# Binding determinants of a minibinder against an ascorbate-specific EIIA protein

The starting design is an 86-residue minibinder that lays its second helix across the ascorbate-specific PTS system EIIA component from Bacillota and pairs its last strand with the target's N-terminus. All structures and binding effects described here are inferred by computation, and none has been observed experimentally.

Target sequence: MVKIKNISIKEIVQPDVIELNVSVANRDEAIYKAGYLLLKKGIVEEGYIEAMLKACNELGPYIVLVPGIAIPHARPEAGAKGLGISIITLKEPIPFGNEENDPVHTVIALASDNNNNHLGLLTSLSNFLMDHEKVNKMRAAKTTDEVMALLTEND

Starting design: MIILIYRKDDLIRVVFKRGDKEYEVVFNPDDPPSKYLDAIEEFFEKLNFKSPKVKLQYKAVRSYLAYGGGADDYEEGPTYWIEVED

In silico complex, binder last:
Amino acid sequence: MVKIKNISIKEIVQPDVIELNVSVANRDEAIYKAGYLLLKKGIVEEGYIEAMLKACNELGPYIVLVPGIAIPHARPEAGAKGLGISIITLKEPIPFGNEENDPVHTVIALASDNNNNHLGLLTSLSNFLMDHEKVNKMRAAKTTDEVMALLTEND
Amino acid sequence: MIILIYRKDDLIRVVFKRGDKEYEVVFNPDDPPSKYLDAIEEFFEKLNFKSPKVKLQYKAVRSYLAYGGGADDYEEGPTYWIEVED
């Protein structure tokens, strides 16, 4: 039996996968923009972004885990080349289809090249998101360095 | 809370445990997620956890299972498990 180990978010995130105050017209554009940051880093292929969009269109409510935050993801074989996340904050919050947690103001795209890391990254993100003060500060952040500082703080 | 997730005979088993209580959902990963996620939610609710941390970890697992893909994406035998203190 293998226990899923928490993954250190601070070790996999860099400022160039963070974009703040992004304007989007809808959910699909938000997901695409978050996925594009991973594509630009070579962490995913274009097919992975398409898989995230398709999955979200079919199952949108299940990717909004806490109030205001969506974590779109897809199967590793859809085009994940490595382990990573991207973070975008939205200028205007938008609905993702989860009435209890909408509207979404932050989108964290997740990619992993194997299923153990996939679940581990989701659970590690959920632990970070438990800190409502950090989430509120991240939402209000004006620079990517502010977001990086929040990700590197000890709880 | 303990959650086990694994493949057996091309079906996926999800086992939720709290103390002596245990619930199991077996599903075909090729079925629409709505067909199995309702059962998973019902069993998690029957365990009656109060901790926000446990509930959020459950939601992370639920999201993973909603988008997890086909049987080949899961390890054979009890390979994935999560333990969260109540």
């Amino acid at each position: 039996m293998v226990k899923i180990k928490n993954i250190s978010i601070k070790e996999i995130v860099q400022p160039d996968v963070i974009e703040l105050n992004v304007s989007v017209a809808n959910r699909d554009e938000a997901i695409y923009k978050a996925g594009y940051l991973l594509l630009k880093k070579g962490i995913v292929e274009e097919g992975y972004i398409e898989a995230m969009l398709k999955a979200c269109n079919e199952l949108g409510p299940y990717i909004v885990l806490v109030p205001g935050i969506a974590i779109p993801h897809a199967r590793p074989e859809a085009g994940a080349k490595g382990l990573g996340i991207s973070i975008i904050t939205l200028k205007e919050p938008i609905p993702f289809g989860n009435e209890e947690n909408d509207p979404v103001h932050t989108v964290i795209a997740l990619a992993s090249d194997n299923n153990n890391n996939h679940l581990g990254l989701l659970t590690s993100l959920s632990n970070f998101l438990m800190d409502h003060e950090k989430v509120n500060k991240m939402r209000a952040a004006k620079t990517t360095d502010e977001v990086m500082a929040l990700l590197t703080e000890n709880d | 809370m303990i959650i086990l997730i694994y493949r057996k005979d091309d079906l996926i088993r999800v086992v939720f445990k709290r103390g002596d209580k245990e619930y199991e959902v077996v599903f075909n990963p090729d079925d629409p997620p709505s067909k199995y996620l309702d059962a998973i939610e019902e069993f998690f609710e029957k365990l009656n956890f109060k901790s926000p941390k446990v509930k959020l970890q459950y939601k992370a697992v639920r999201s993973y299972l909603a988008y997890g893909g086909g049987a080949d994406d899961y390890e054979e035998g009890p390979t994935y498990w999560i333990e969260v203190e109540d």

On helix 2, binder L56, Q57, A60 and Y64 follow the target surface from M130 to H118, while R62, S63, A66 and Y67 face the region around target Y62 and H73. Helix 1 adds P33 against target L59 and L37 against target Y62. On strand 4, binder W81 forms backbone hydrogen bonds with target V2 and I4, flanked by the packing residues Y80 and I82. Each variant mutates the incumbent, the best design so far, and is compared with it.

## 1. Binder positions 35, 66 and 81

K35→P/A66→F/W81→Y is predicted to impair binding, and the starting design stays. The variant cannot be placed reliably, so only the old contacts offer clues. Binder K35 has no stable partner, but proline could disturb helix 1. Phenylalanine may crowd target Y62, against which binder A66 fits, and tyrosine offers less surface than W81 to target M1, V2 and K3.

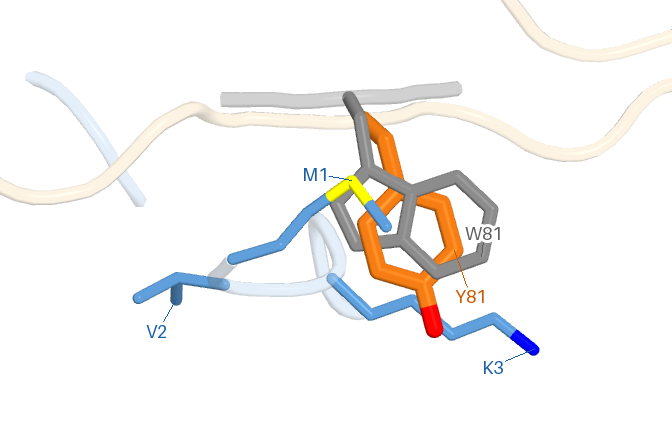
Binder W81→Y beside target M1, V2 and K3, with the old side chain gray, the new one orange and target residues blue. In every panel, a dashed line is a polar contact in that particular model; the description keeps to bonds found in a majority of the models.

## 2. Binder positions 67 and 81

Y67→W/W81→Y is disfavored by the calculation and is dropped. Again the pose is uncertain. In the incumbent, binder Y67 rests on target A55, L59, I63 and H73, while W81 covers the target's N-terminus. Both variants so far share W81→Y, which casts suspicion on the smaller ring without isolating its effect.

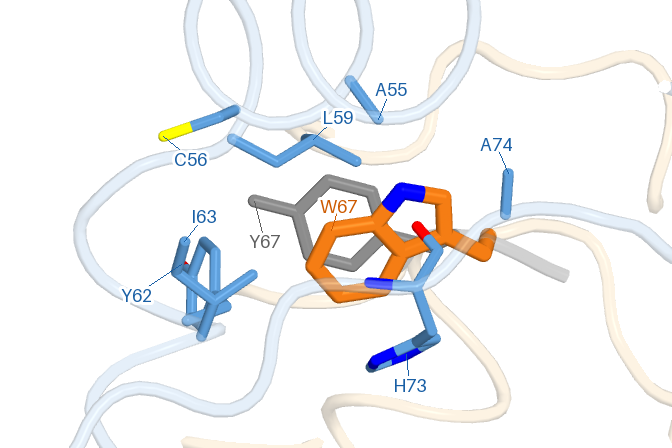
Binder Y67→W, with target residues including A55, L59, I63 and H73.

## 3. Binder positions 59 and 60

K59→R/A60→G is far inferior by the score, leaving the incumbent in place. No dependable complex emerges. Binder K59 only grazes target L65, whereas A60 sits against target L122 and T123. Glycine removes that methyl group and tends to destabilize helices, making it the more plausible cause.

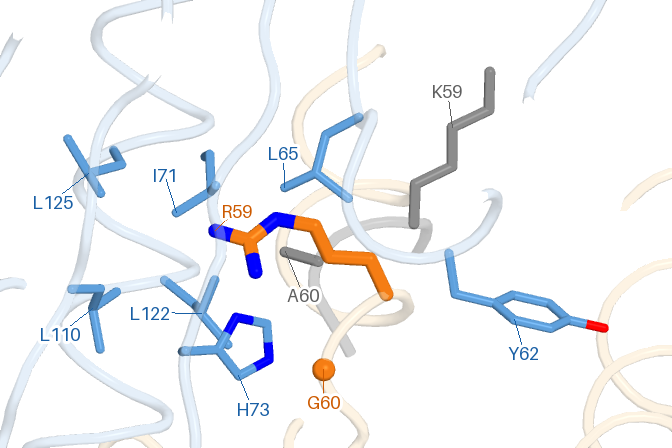
Binder A60→G and K59→R overlaid on the earlier design's pose, with target residues including L65, L122 and L125.

## 4. Binder positions 57 and 78

Q57→N/P78→R leaves predicted binding about unchanged and is not adopted. Binder Q57 hydrogen-bonds to target S126, N127 and the backbone of T123, which the shorter asparagine scarcely reaches. Binder position 78 stays marginal near target V2. Other contacts are lost too, but new ones may compensate, including a salt bridge from binder K59 to target E100.

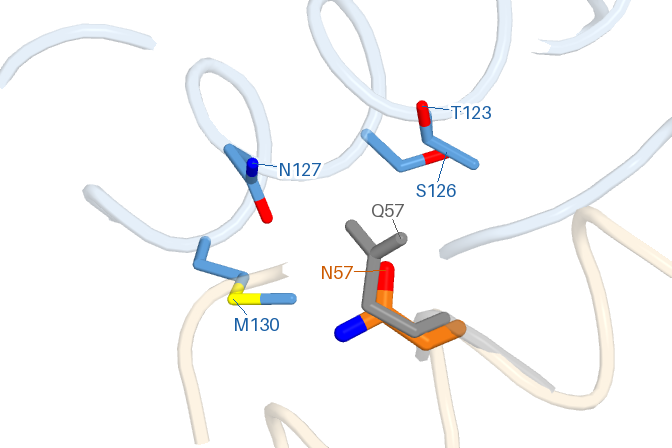
Binder Q57→N beside target T123, S126, N127 and M130.

## 5. Binder positions 59, 62 and 64

The calculation strongly disfavors K59→P/R62→K/Y64→H, so the starting design remains. The variant has no trustworthy pose. Proline at binder position 59 probably disrupts the main contact helix. The other mutations alter binder R62, which lies on target Y62, and shrink the ring that covers target H118 and L119; their separate costs are unknown.

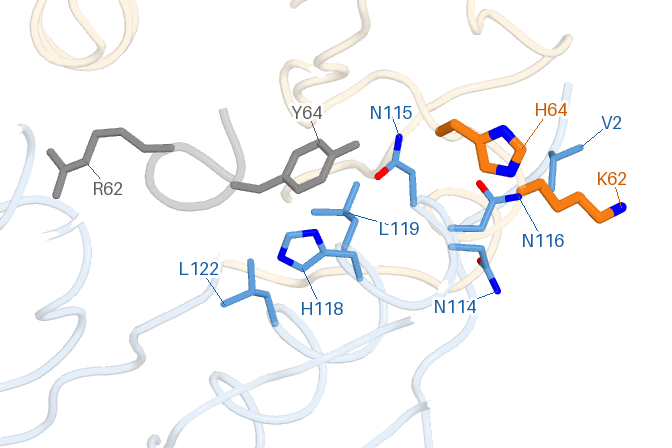
Binder Y64→H and R62→K overlaid on the earlier design's pose, with target residues including N115, H118 and L119.

## 6. Binder positions 63 and 64

S63→A/Y64→W is predicted to improve binding and becomes the incumbent. Binder position 63 trades hydrogen bonds with target H73 and the Y62 backbone for packing against target I63. Alanine suits both a helix and this nonpolar neighbor. Binder W64 keeps the contacts with target H118 and L119 and adds packing and hydrogen bonds to N115. Helix 1 also engages target Y62 through binder S34 and D38. Either mutation could supply the gain.

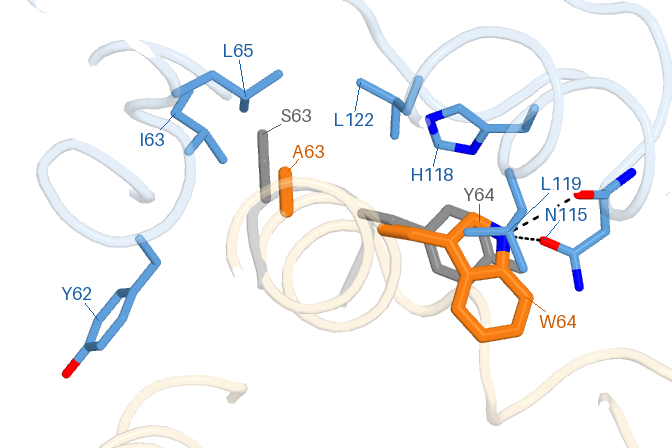
Binder Y64→W and S63→A, with target residues including I63, N115, H118 and L119.

## 7. Binder positions 56 and 64

L56→S/W64→Y is superior by the score, and both mutations are carried forward. Binder L56 packs against target L65, V66, S126 and M130. Serine keeps the M130 contact and hydrogen-bonds to both the side chain and backbone of target S126, suggesting that a small polar group suits this site. Binder Y64 gives up tryptophan's hydrogen bonds but still covers target N115, H118 and L119. With that position restored, the advantage over the start rests on S63→A and L56→S together.

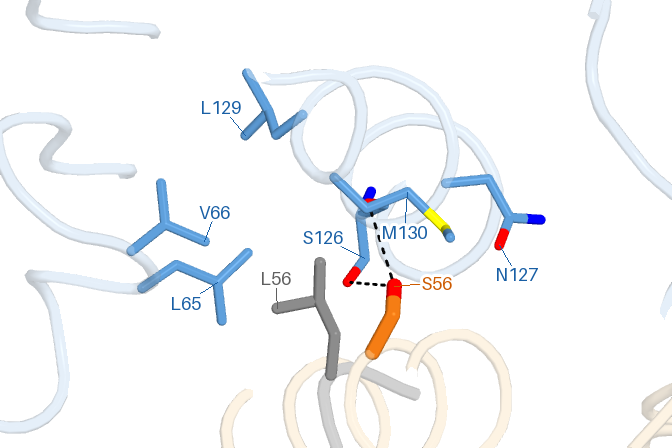
Binder L56→S, with target residues including L65, V66, S126 and M130.

## 8. Binder positions 60 and 64

A60→I/Y64→Q is predicted to impair binding severely and is discarded. Its placement is unresolved. Branched isoleucine may not fit where binder A60 meets target L122 and T123, and glutamine lacks the aromatic face that binder Y64 presents to target H118 and L119. Both glycine and isoleucine at position 60 now accompany large losses, consistent with a narrow size tolerance.

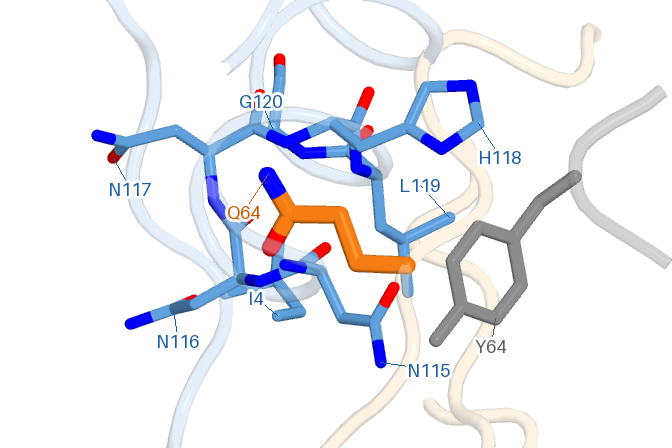
Binder Y64→Q overlaid on the earlier design's pose, with target residues including N115, H118 and L119.

## 9. Binder positions 37 and 80

By the score, L37→Q/Y80→R is much inferior, and the incumbent stands. Binder Q37 still meets target Y62, though with a more polar side chain. Binder R80 retains target I4 and N116 and hydrogen-bonds to the latter, but loses tyrosine's contacts with V2 and L119. Both mutations put polar groups against largely hydrophobic surfaces, a cost that the added bond apparently does not repay.

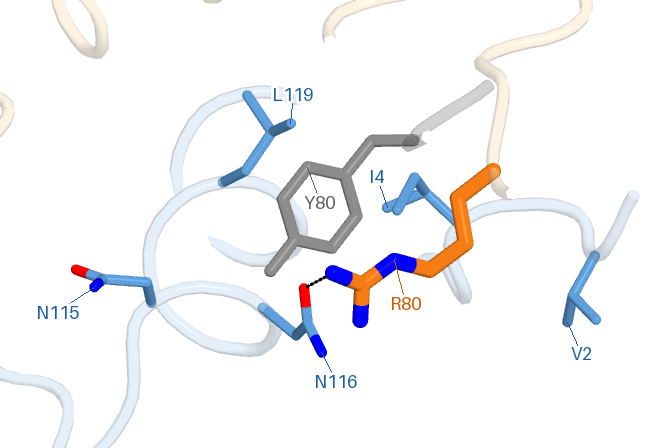
Binder Y80→R beside target V2, I4, N115, N116 and L119.

## 10. Binder positions 34 and 57

S34→D/Q57→R is heavily disfavored by the calculation and is not kept. Binder D34 moves into fuller contact with target Y62. Binder R57 still packs against target T123 and bonds to N127, but loses the hydrogen bond to the T123 backbone. These modest changes do not explain so large a decline, although partly burying two new charges could contribute.

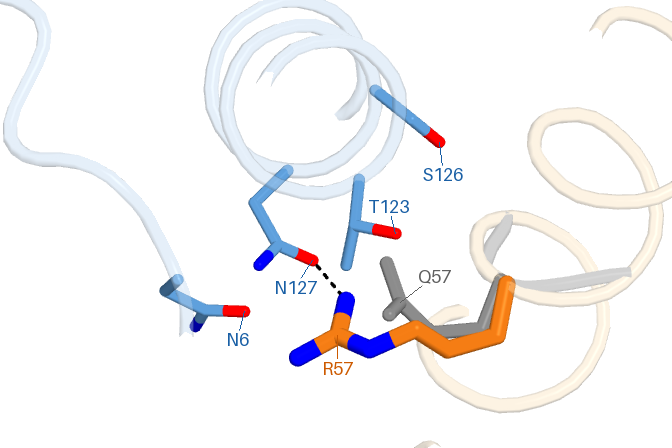
Binder Q57→R beside target N6, T123, S126 and N127.

## 11. Binder positions 33, 57 and 59

A large impairment of binding is predicted for P33→S/Q57→F/K59→R, which is set aside. Binder S33 loses proline's contact with target L59, while binder R59 meets target L65 much as lysine does. Binder F57 reaches target I4 and T123 but cannot reproduce glutamine's hydrogen bonds. Since the asparagine variant does without those bonds at little net cost, the ring's bulk or the loss on helix 1 may matter more.

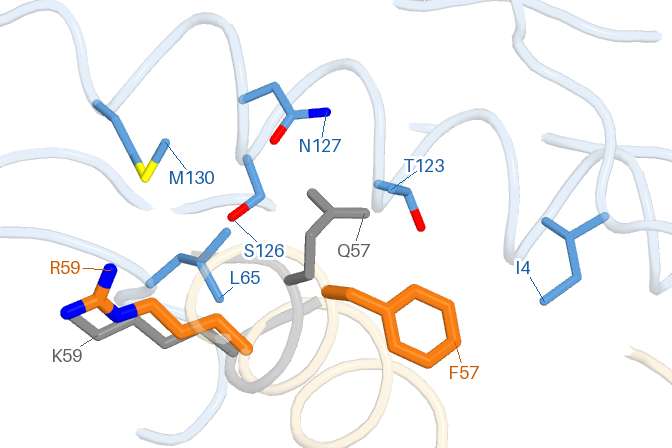
Binder Q57→F and K59→R, with target residues including I4, L65, T123 and N127.

## 12. Binder positions 38, 67 and 73

The calculation favors D38→S/Y67→W/D73→L, making it the new incumbent. Binder W67 leaves tyrosine's contacts with target A55, L59 and I63 and spreads across H73, A74, R75, P76, N115 and H118, with a hydrogen bond to the A74 backbone. Binder S38 gives up a hydrogen bond to target Y62, and L73 only brushes target N115.

The broad indole contact is the likeliest source of the gain, although removing two negative charges may help. Y67→W also appears in the disfavored variant 2, so its accompanying mutations or the changed background evidently matter.

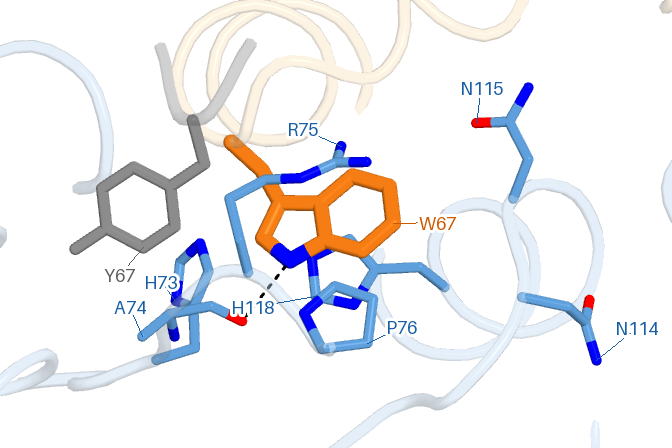
Binder Y67→W, with target residues including H73, A74, R75, P76 and H118.

## 13. Binder positions 37 and 57

L37→Y/Q57→R proves far inferior by the score and is abandoned. No reliable pose is available. Tyrosine may be too large where binder L37 meets target Y62, and arginine again replaces the glutamine that bonds to target T123 and N127. Both variants containing Q57→R fare much worse than their incumbents, though neither tests it alone.

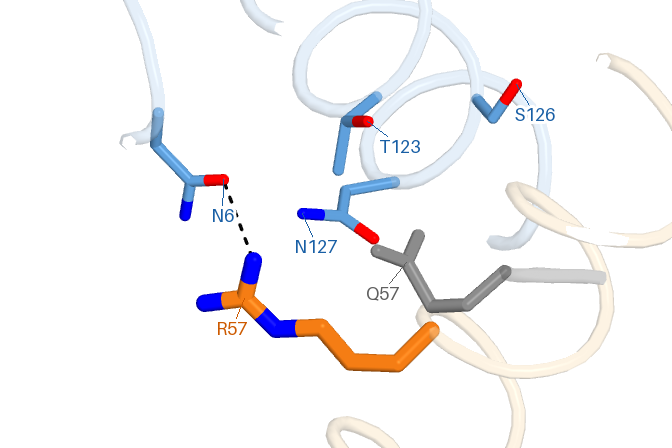
Binder Q57→R near target N6, T123, S126 and N127.

## 14. Binder positions 56, 57 and 67

S56→L/Q57→L/W67→Y is predicted to impair binding greatly, so the incumbent is retained. Binder L56 regains target L65 and V66 but forfeits the hydrogen bonds to S126. Binder L57 packs against target T123 without bonding to it or to N127. Binder Y67 returns to target A55, L59 and I63, leaving A74 through P76. The result supports the incumbent's three residues as a group.

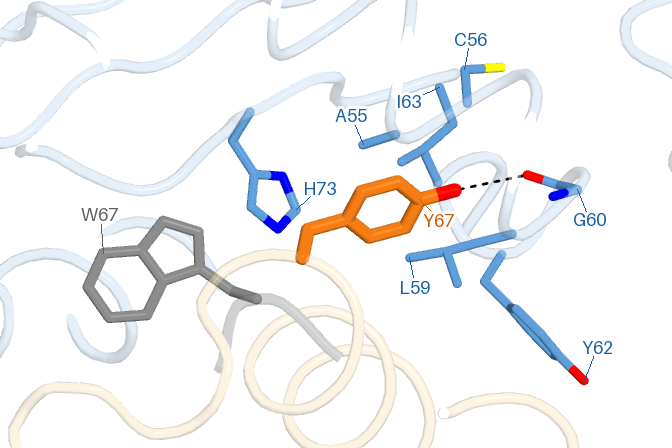
Binder W67→Y, with target residues including A55, L59, I63 and H73.

## 15. Binder positions 37 and 63

L37→D/A63→I is disfavored by the calculation and is not carried forward. Binder D37 exchanges packing on target Y62 for a hydrogen bond. Binder I63 keeps target L122 but contacts L65 in place of target I63, while binder Y64 loses its hold on target N115. The larger side chain may nudge helix 2, or aspartate may be costly to bury.

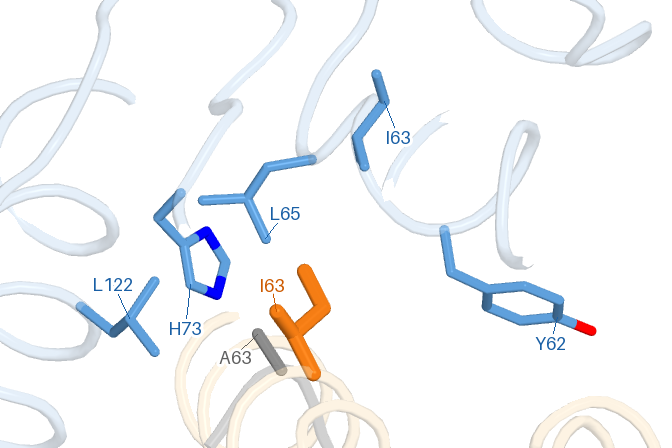
Binder A63→I beside target Y62, I63, L65, H73 and L122.

## The resulting design and the target's preferences

Variant 12 is the best design overall. It carries D38→S/L56→S/S63→A/Y67→W/D73→L relative to the start, is far superior to it by the score, and has a confidently predicted interface.

Final design: MIILIYRKDDLIRVVFKRGDKEYEVVFNPDDPPSKYLSAIEEFFEKLNFKSPKVKSQYKAVRAYLAWGGGADLYEEGPTYWIEVED

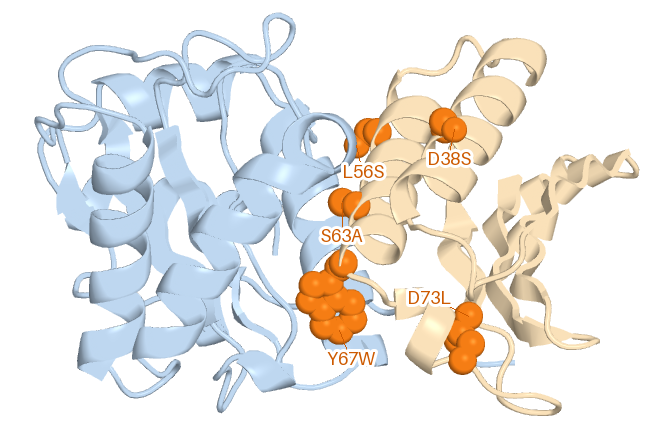
The whole final complex, with the target pale blue, the binder pale orange and side chains that differ from the start shown as orange spheres.

Because every variant combines mutations, preferences at single positions remain inferences. The predictions favor a binder whose helix 2 carries the interface with small side chains at one end and in the middle, followed by aromatics. Serine at 56 bonds to target S126, and a neutral amide at 57 faces target T123 and N127. Alanines at 60 and 63 fit against target L122, T123 and I63. Tyrosine or tryptophan at 64 covers target N115 and L119, and tryptophan at 67 spans target H73 through P76.

On either side, the favored designs keep binder P33 and L37 against target L59 and Y62, and pair strand 4 with the target's N-terminus, packed by binder Y80, W81 and I82. The predictions argue against proline or glycine within helix 2, branched residues at binder positions 60 and 63, arginine or large nonpolar groups at 57, smaller polar residues at 64, and replacing the hydrophobic side chains at 37, 80 and 81.